# Editing a nanobody against the bacterial carbon storage regulator

Target, the carbon storage regulator: MQNTDKIKVVTESGQSLEVLVTSISAEAIWVLIGEGPHSSKCKLEPTRNGLAYAGSIMGREIIYQRSVKNVREELAQKGQGGASHRWKR

Starting nanobody, numbered sequentially like the target: QVQLQESGGGLVQAGGSLRLSCAASGSISGIFSMGWYRQAPGKEREFVAGINSDGDTKYADSVKGRFTISRDNDTVYLQMNSLKPEDTAVYYCAAFEILSSRRPVIRLYWGQGTQVTVSS

Predicted starting complex, target first:
Amino acid sequence: MQNTDKIKVVTESGQSLEVLVTSISAEAIWVLIGEGPHSSKCKLEPTRNGLAYAGSIMGREIIYQRSVKNVREELAQKGQGGASHRWKR
Amino acid sequence: QVQLQESGGGLVQAGGSLRLSCAASGSISGIFSMGWYRQAPGKEREFVAGINSDGDTKYADSVKGRFTISRDNDTVYLQMNSLKPEDTAVYYCAAFEILSSRRPVIRLYWGQGTQVTVSS
């Protein structure tokens, strides 16, 4: 996967960080933390209310502020067209 | 650059204890958080415990109450009590640095790993 599929996540302290998306579905978004050969996979899962995806780095929460509904809609549209699509921040 | 050196692994019977150490060296001023991950054969690397620069600690549910992370200067410790065979894994020290830029990113450093084997 090319490094053009980046999203912005927000830490508990409110800091925005860019991370690379390696796979995406409505149920889970997988990202890589760090760059190069020493990166680590991190799973983002829907929050209880479905308005965001949450995961953790070193035990600290990170949030992708995108609803499950919006992700599902973009996946359905992308599948129809078959073209690459950059995710909204 | 940051170098991490683990020590303290070994063989121990179930119910026993071990204390892991991780010494950080190099350009460590930007390190935001340090901690431990582990990887058992055939499994993915999983988070164990972390401590940030202000001393706040986090633990995986599977080790809560049995493991304690602490820091003394540039060395992070993991006290592992009441060890179970399920704790058998290679334990990796990890450090996270947040790089100052227009789009902040994380640089991740790993140690070489230290084997912990818990026999039943």
């Amino acid at each position: 996967m090319q490094n053009t599929d980046k999203i912005k996540v927000v830490t508990e302290s409110g800091q925005s960080l860019e991370v690379l998306v390696t796979s995406i579905s409505a149920e889970a978004i997988w990202v890589l933390i760090g760059e190069g050969p020493h990166s680590s996979k991190c799973k983002l899962e829907p929050t209880r209310n479905g308005l965001a995806y949450a995961g953790s780095i070193m035990g600290r929460e990170i949030i992708y502020q995108r609803s499950v509904k919006n992700v599902r809609e973009e996946l359905a549209q992308k599948g129809q067209g078959g073209a690459s699509h950059r995710w909204k921040r | 650059q940051v170098q991490l050196q683990e020590s303290g692994g070994g063989l121990v019977q179930a119910g026993g204890s071990l204390r892991l150490s991780c010494a950080a060296s190099g350009s460590i001023s930007g390190i935001f958080s340090m901690g431990w991950y582990r990887q058992a054969p055939g499994k993915e690397r999983e988070f164990v415990a972390g401590i940030n620069s202000d001393g706040d600690t986090k633990y995986a549910d599977s080790v809560k109450g049995r493991f304690t992370i602490s820091r003394d200067n540039d060395t992070v410790y993991l006290q592992m009590n009441s060890l179970k065979p399920e704790d058998t894994a290679v334990y990796y020290c990890a450090a996270f640095e947040i790089l100052s830029s227009r789009r902040p990113v994380i640089r991740l450093y790993w140690g070489q790993g230290t084997q912990v084997t818990v026999s039943s």

All structures and all changes in binding are computed predictions, and none is confirmed by measurement.

## Round 1: G35→W

Binder G35, in CDR1, grazes target M58. Replacing it with tryptophan is predicted to be deleterious. The variant has no reliable pose, probably because the large ring takes space that target M58 needs.

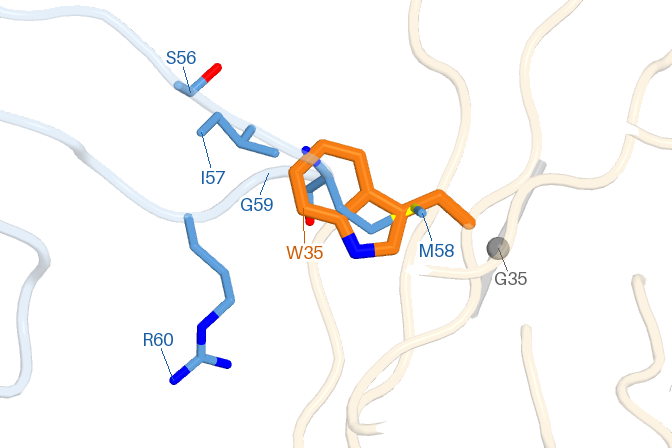
G35→W overlaid on the earlier pose near target M58, with the old side chain gray, the new one orange and target residues blue. Only one of the repeated predictions is pictured each time, with dashes for its possible hydrogen bonds; the description keeps to bonds found in a majority of the models.

## Round 2: F32→T, L108→M

Binder F32 (CDR1) rests against target R60, and binder L108 (CDR3) against target S40. The pair is predicted to be beneficial and gives the new parent sequence. T32 makes no lasting contact, while M108 brushes target I33, I57 and M58. Flexible methionine may suit this nonpolar patch, although neither edit is tested alone.

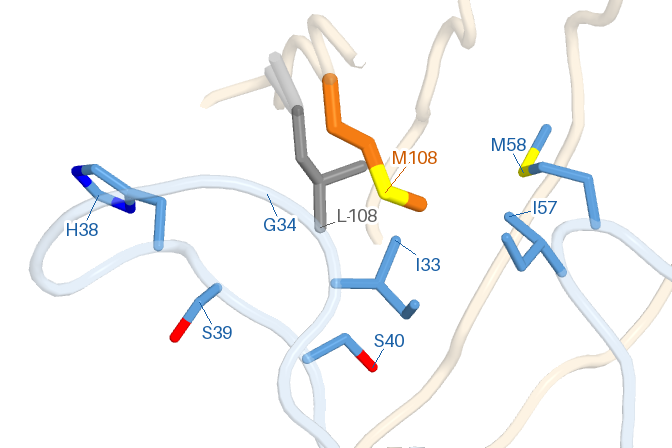
L108→M near target I33, I57 and M58.

## Round 3: G35→I, D56→R, P104→H, I106→K

Binder G35 borders target M58, and binder D56 (CDR2) forms a salt bridge with target R60. In CDR3, P104 skims target Q15–L17 and I106 lies against target L17 and I33. The prediction is strongly deleterious, with no credible pose. Arginine facing arginine and lysine on a hydrophobic surface are both plausible causes.

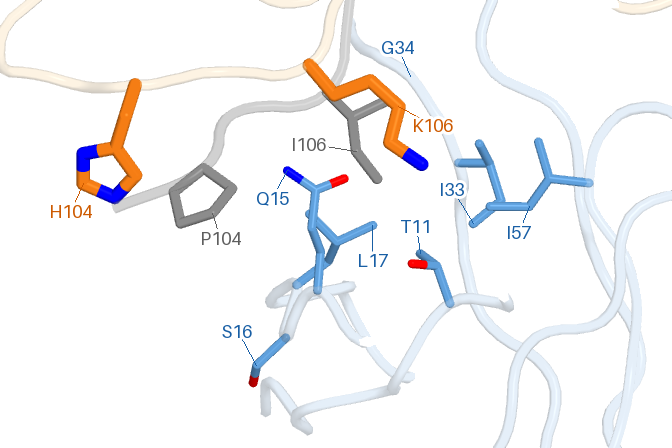
I106→K and P104→H overlaid on the earlier pose near target L17 and I33.

## Round 4: S33→E, M34→R, T57→P, P104→N

Binder S33 contacts target M58, while binder M34, T57 and P104 only graze target M58, R60 and Q15–L17, respectively. Predicted to be beneficial, the set is carried forward. E33 adds a salt bridge to target R60. N104 hydrogen-bonds to the backbone of target S16 and pairs backbone to backbone with target E18, which proline, lacking an amide hydrogen, is less able to do. R34 and P57 remain marginal, so the new polar bonds are the likelier explanation.

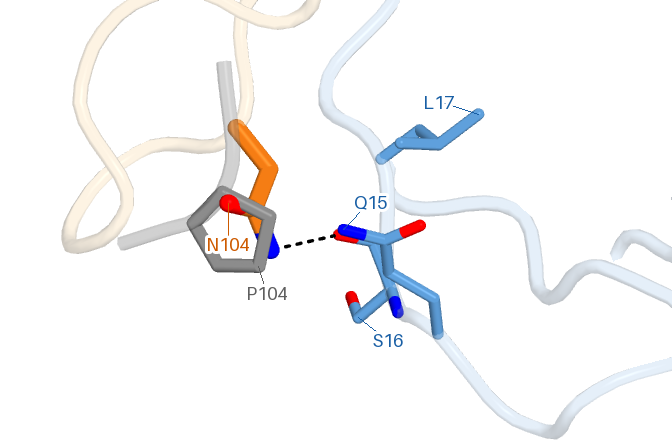
P104→N beside target Q15, S16 and L17.

## Round 5: E33→Y, N52→Y, K58→Y, M108→Q

Binder E33, N52 and K58 surround target R60, and binder M108 contacts target I33 and S40. The edits are predicted to be strongly deleterious. No dependable pose remains, perhaps because three tyrosines crowd target R60 while removing one of its acidic partners.

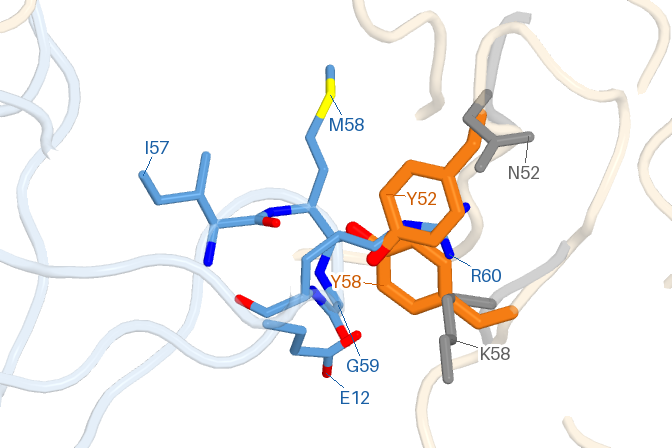
K58→Y and N52→Y overlaid on the earlier pose around target G59 and R60.

## Round 6: E33→D, G50→W, D56→R, R103→H

Binder E33 and D56 form salt bridges with target R60, as binder R103 does with target E18. Binder G50 grazes target M58. A strongly deleterious effect is predicted, and the pose becomes uncertain. The edits may disturb all three salt bridges, besides putting bulk next to target M58.

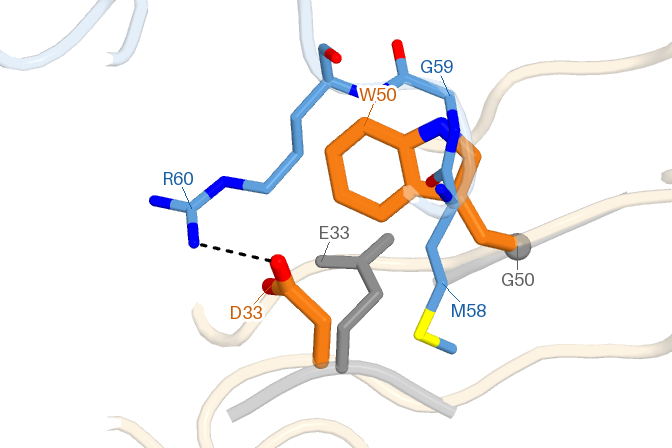
E33→D and G50→W near target M58 and R60.

## Round 7: K58→F, R103→W

Binder K58 lies along target G59 and R60, despite sharing the arginine's charge, and binder R103 pairs with target E18. This pair is predicted to be strongly deleterious, leaving no trustworthy pose. Rigid rings may fit poorly where flexible chains lay, and the salt bridge cannot survive.

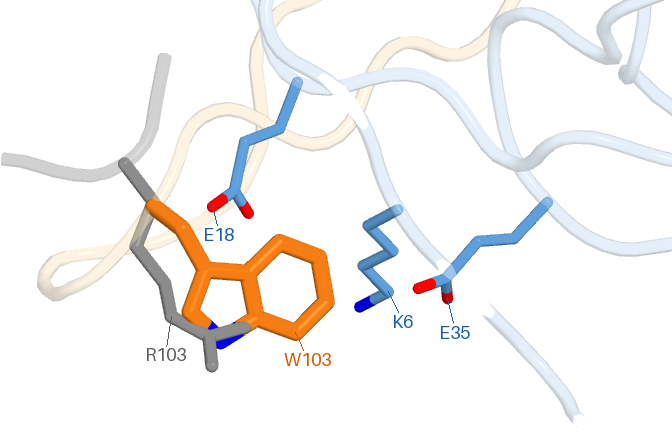
R103→W near target K6, E18 and E35.

## Round 8: P57→L, R107→I

Binder P57 is at the fringe of target R60, and binder R107 at that of target E35 and H38. The predicted effect is deleterious. L57 stays marginal, I107 has no steady contact, and binder D56 gains packing on target R60. These small shifts do not explain the result.

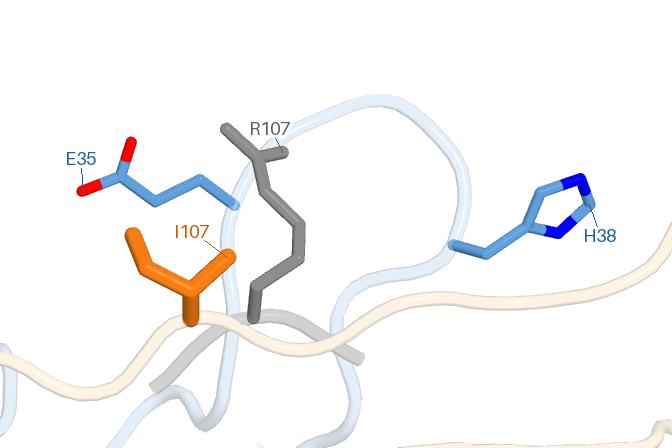
R107→I near target E35 and H38.

## Round 9: E33→V, K58→Y

Binder E33 contacts target M58 and neutralizes target R60, while binder K58 flanks target G59 and R60. The edits are predicted to be strongly deleterious. As in both earlier variants with a ring at binder position 58, no reliable pose emerges, although the lost acid may also contribute.

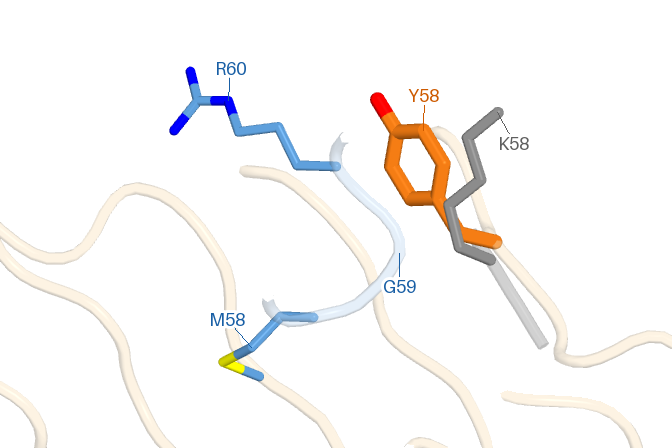
K58→Y beside target M58, G59 and R60.

## Round 10: P57→V, K58→R, A94→L, V105→I

Binder P57 and K58 adjoin target R60, binder A94 grazes target M58, and binder V105 contacts target E35. The combination is predicted to be deleterious. R58 gains a salt bridge to target E12, L94 packs against target M58, I105 keeps its contact and V57 has none. However, binder N52 and D56 lose their hold on target R60, which probably outweighs the gains.

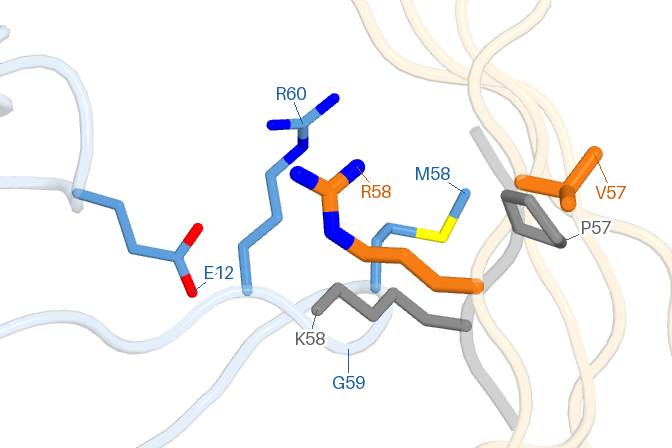
K58→R and P57→V near target E12 and R60.

## Round 11: R34→K, D56→F, I98→V, R107→K

Binder D56 pairs with target R60, and binder I98 lies on target L17. Binder R34 skims target M58, and binder R107 target E35 and H38. The prediction is deleterious. K34 changes little, K107 loses contact and V98 adds target Q15. The likelier costs are the salt bridge that F56 cannot form and the lost backbone bond between binder N104 and target E18.

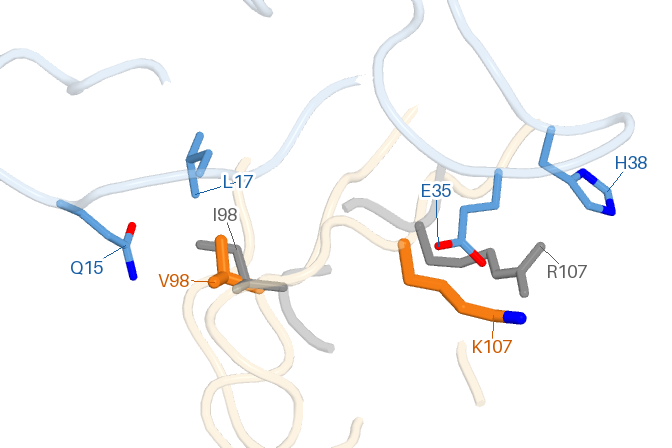
I98→V and R107→K near target Q15, L17, E35 and H38.

## Round 12: I106→P

Binder I106 sits against target L17 and I33. Proline here is predicted to be strongly beneficial and enters the parent sequence. P106 keeps only target I33, but its neighbors rearrange. Binder M108 pairs with the backbone of target H38 in place of binder W110 and trades target I33 for S39. Binder A94 settles against target M58, and binder N104 leaves target L17. Proline's restricted backbone probably holds CDR3 in a better-fitting shape.

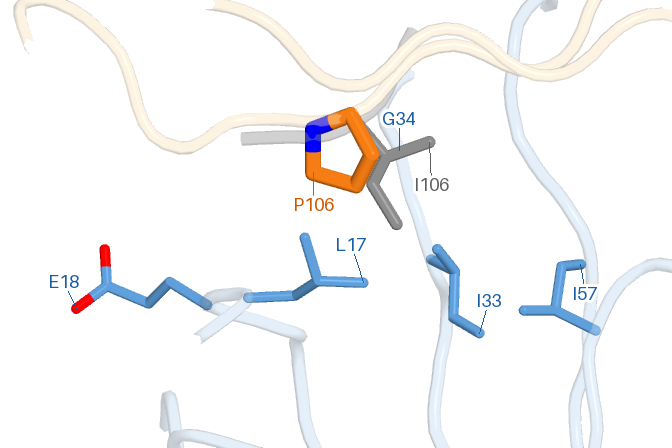
I106→P near target L17 and I33.

## Round 13: F96→L, I98→T, R103→G, R107→L

Binder F96 covers target I33, I57 and M58, and binder I98 target Q15 and L17. Binder R103 now has no steady partner, while binder R107 rests on target H38. The set is predicted to be beneficial and is retained. L96 keeps target I57 and M58, G103 stays free, and L107 contacts target E35 and H38. T98 hydrogen-bonds to target Q15 while still touching L17, a dual role suited to its hydroxyl and methyl groups. Binder M108 also extends its backbone pairing to target S39. No single edit can be credited.

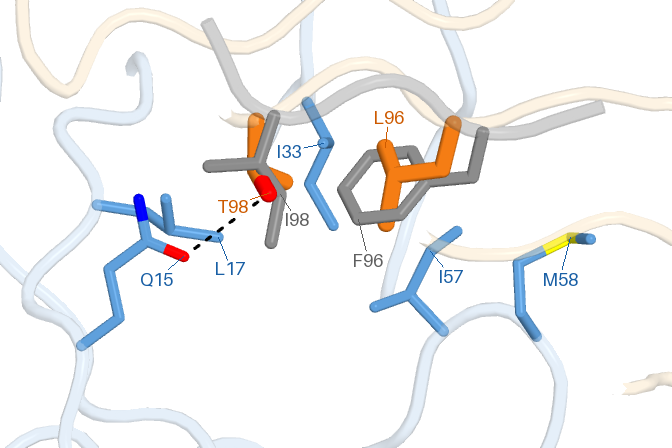
F96→L and I98→T near target Q15, L17, I57 and M58.

## Round 14: R102→K, N104→S, M108→H, Y109→T

Binder R102 forms a salt bridge with target E35, and binder N104 bonds to target Q15, S16 and E18. Binder M108 pairs with target H38 and S39, and binder Y109 leans on target H38. The edits are predicted to be strongly deleterious. K102 and T109 disengage, S104 keeps only the bond to target E18, and H108 still packs but loses its backbone pairing. CDR3 appears to loosen at several points.

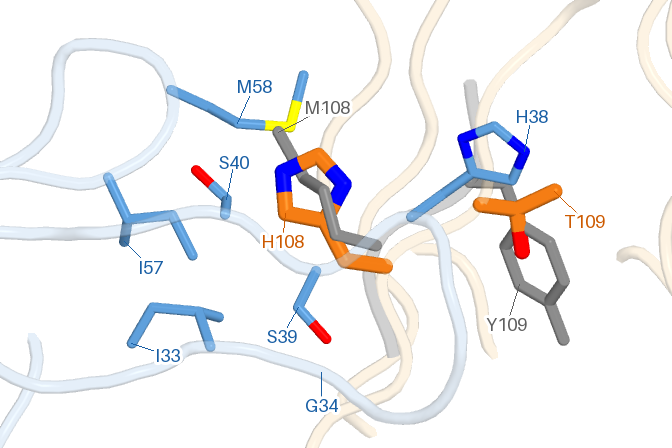
M108→H and Y109→T near target H38, S39 and S40.

## Round 15: I51→Q, N52→Q, T98→Q, N104→K

Binder I51 and N52 adjoin target R60, while binder T98 and N104 bond to the target's Q15–E18 strand. A strongly deleterious outcome is predicted. Q52 keeps its contact, but Q51, Q98 and K104 have none, and binder D56 releases target R60. New contacts with target G34 evidently do not compensate. The longer side chains may overshoot the strand.

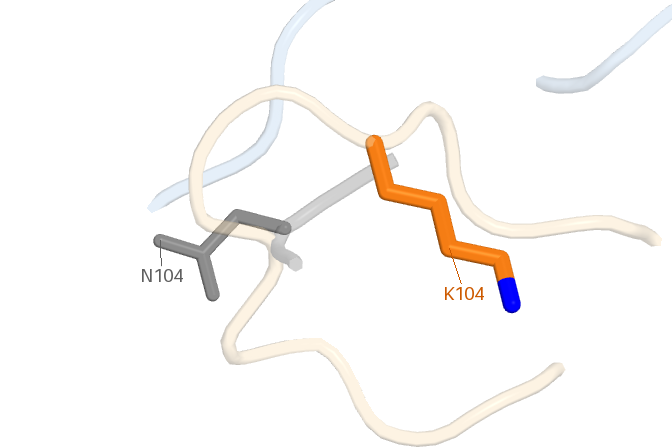
N104→K, with the earlier binder overlaid on the new pose and no target residue near enough to draw.

## Round 16: E33→L, N104→Q, L107→T, Y109→F

Binder E33 pairs with target R60, binder N104 bonds to target Q15, S16 and E18, and binder L107 and Y109 both contact target H38. The set is predicted to be deleterious. L33 packs without a salt bridge, Q104 swaps its bonds to target Q15 and S16 for one to K8, and T107 and F109 disengage. Binder W110 returns to target H38 as binder M108 loses its backbone pairing, suggesting that the loop slips back toward its earlier arrangement.

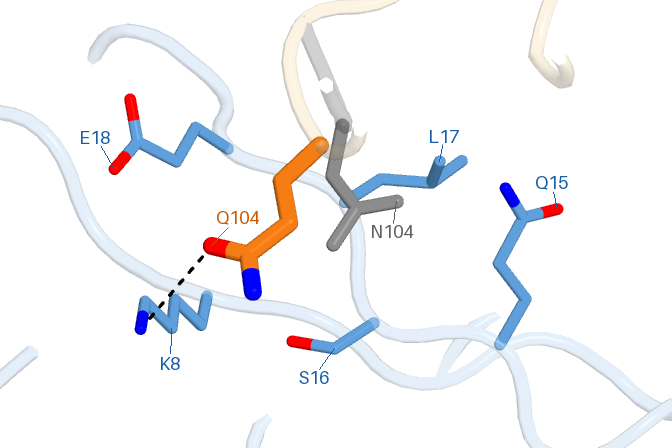
N104→Q near target K8, Q15 and S16.

## Round 17: N52→S, T98→S, L99→F, L107→G

Binder N52 contacts target R60, binder T98 target Q15 and L17, and binder L107 target E35 and H38. Binder L99 skims target Q15. The prediction is strongly deleterious. F99 stays marginal, S52 and G107 scarcely reach the target, and S98 keeps only a backbone bond to target Q15. Backbone bonds to target S39 also vanish. The smaller side chains probably leave CDR3 poorly supported.

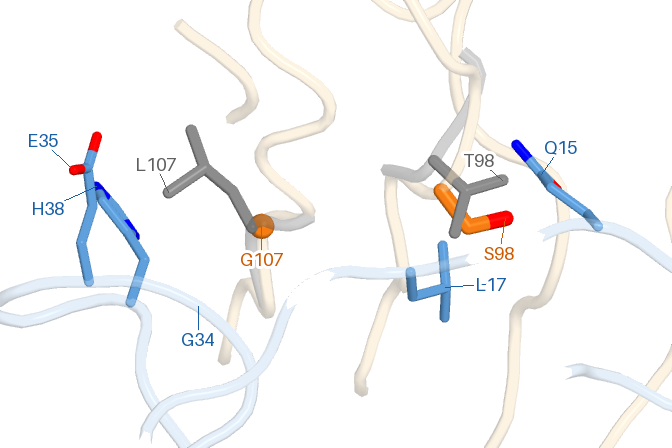
T98→S and L107→G near target Q15, L17, E35 and H38.

## Round 18: D56→N, R102→Y, V105→I, P106→R

Binder D56 and R102 form salt bridges with target R60 and E35, while binder V105 and P106 contact target E18 and I33. These edits are predicted to be strongly deleterious. Both bridges disappear, and I105 draws away. R106 reaches target Q15 and L17, apparently displacing binder T98, and removes proline's restraint on the loop.

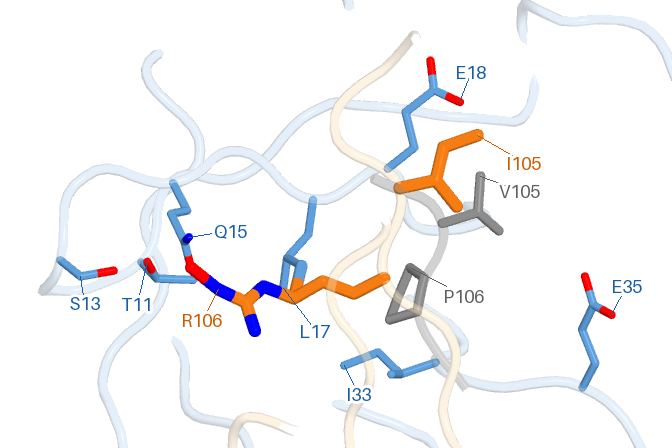
P106→R and V105→I near target Q15, L17, E18 and I33.

## Round 19: Y109→F

Binder Y109 rests on target H38. Removing its hydroxyl is predicted to be neutral, and the parent sequence stands. F109 keeps the contact, suggesting that the ring is sufficient and that round 16 owes its result mainly to other edits.

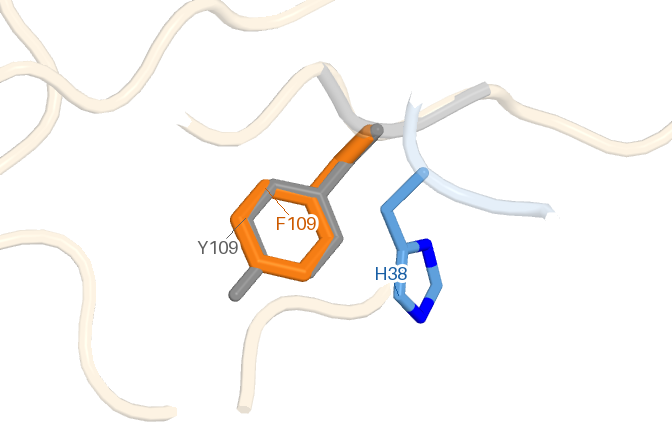
Y109→F beside target H38.

## What the target wants from a binder

The best design combines the edits of rounds 2, 4, 12 and 13, and it is predicted to bind far better than the starting nanobody, in a confidently modelled pose.

Final sequence: QVQLQESGGGLVQAGGSLRLSCAASGSISGITERGWYRQAPGKEREFVAGINSDGDPKYADSVKGRFTISRDNDTVYLQMNSLKPEDTAVYYCAALETLSSRGNVPLMYWGQGTQVTVSS

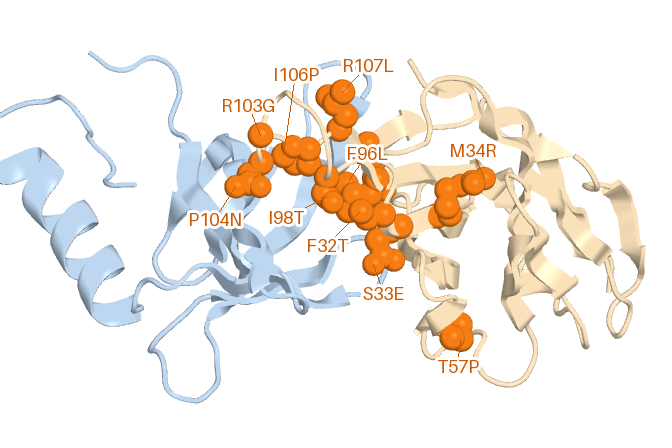
The final complex, with the target pale blue, the binder pale orange and side chains that differ from the start as orange spheres.

The predictions favor acids at binder positions 33 and 56, flanking target R60, with N52 alongside. Target M58 is best met by a nonpolar pocket of binder Y37, F47, A94, L96 and M108, with glycines left at 35 and 50. The target's Q15–E18 strand suits short hydrogen-bonding side chains, binder T98 and N104, and target E35 pairs with binder R102. Proline at binder position 106, the clearest single gain, appears to align the backbone of M108 with the target around H38, which is covered by binder L107 and either tyrosine or phenylalanine at 109.

The predictions disfavor bulk at binder position 35, rings at 58, basic residues at 106, loss of the acids around target R60, and edits that disturb the backbone pairing of CDR3. Apart from G35→W, I106→P and Y109→F, these preferences are inferred from edits made in combination.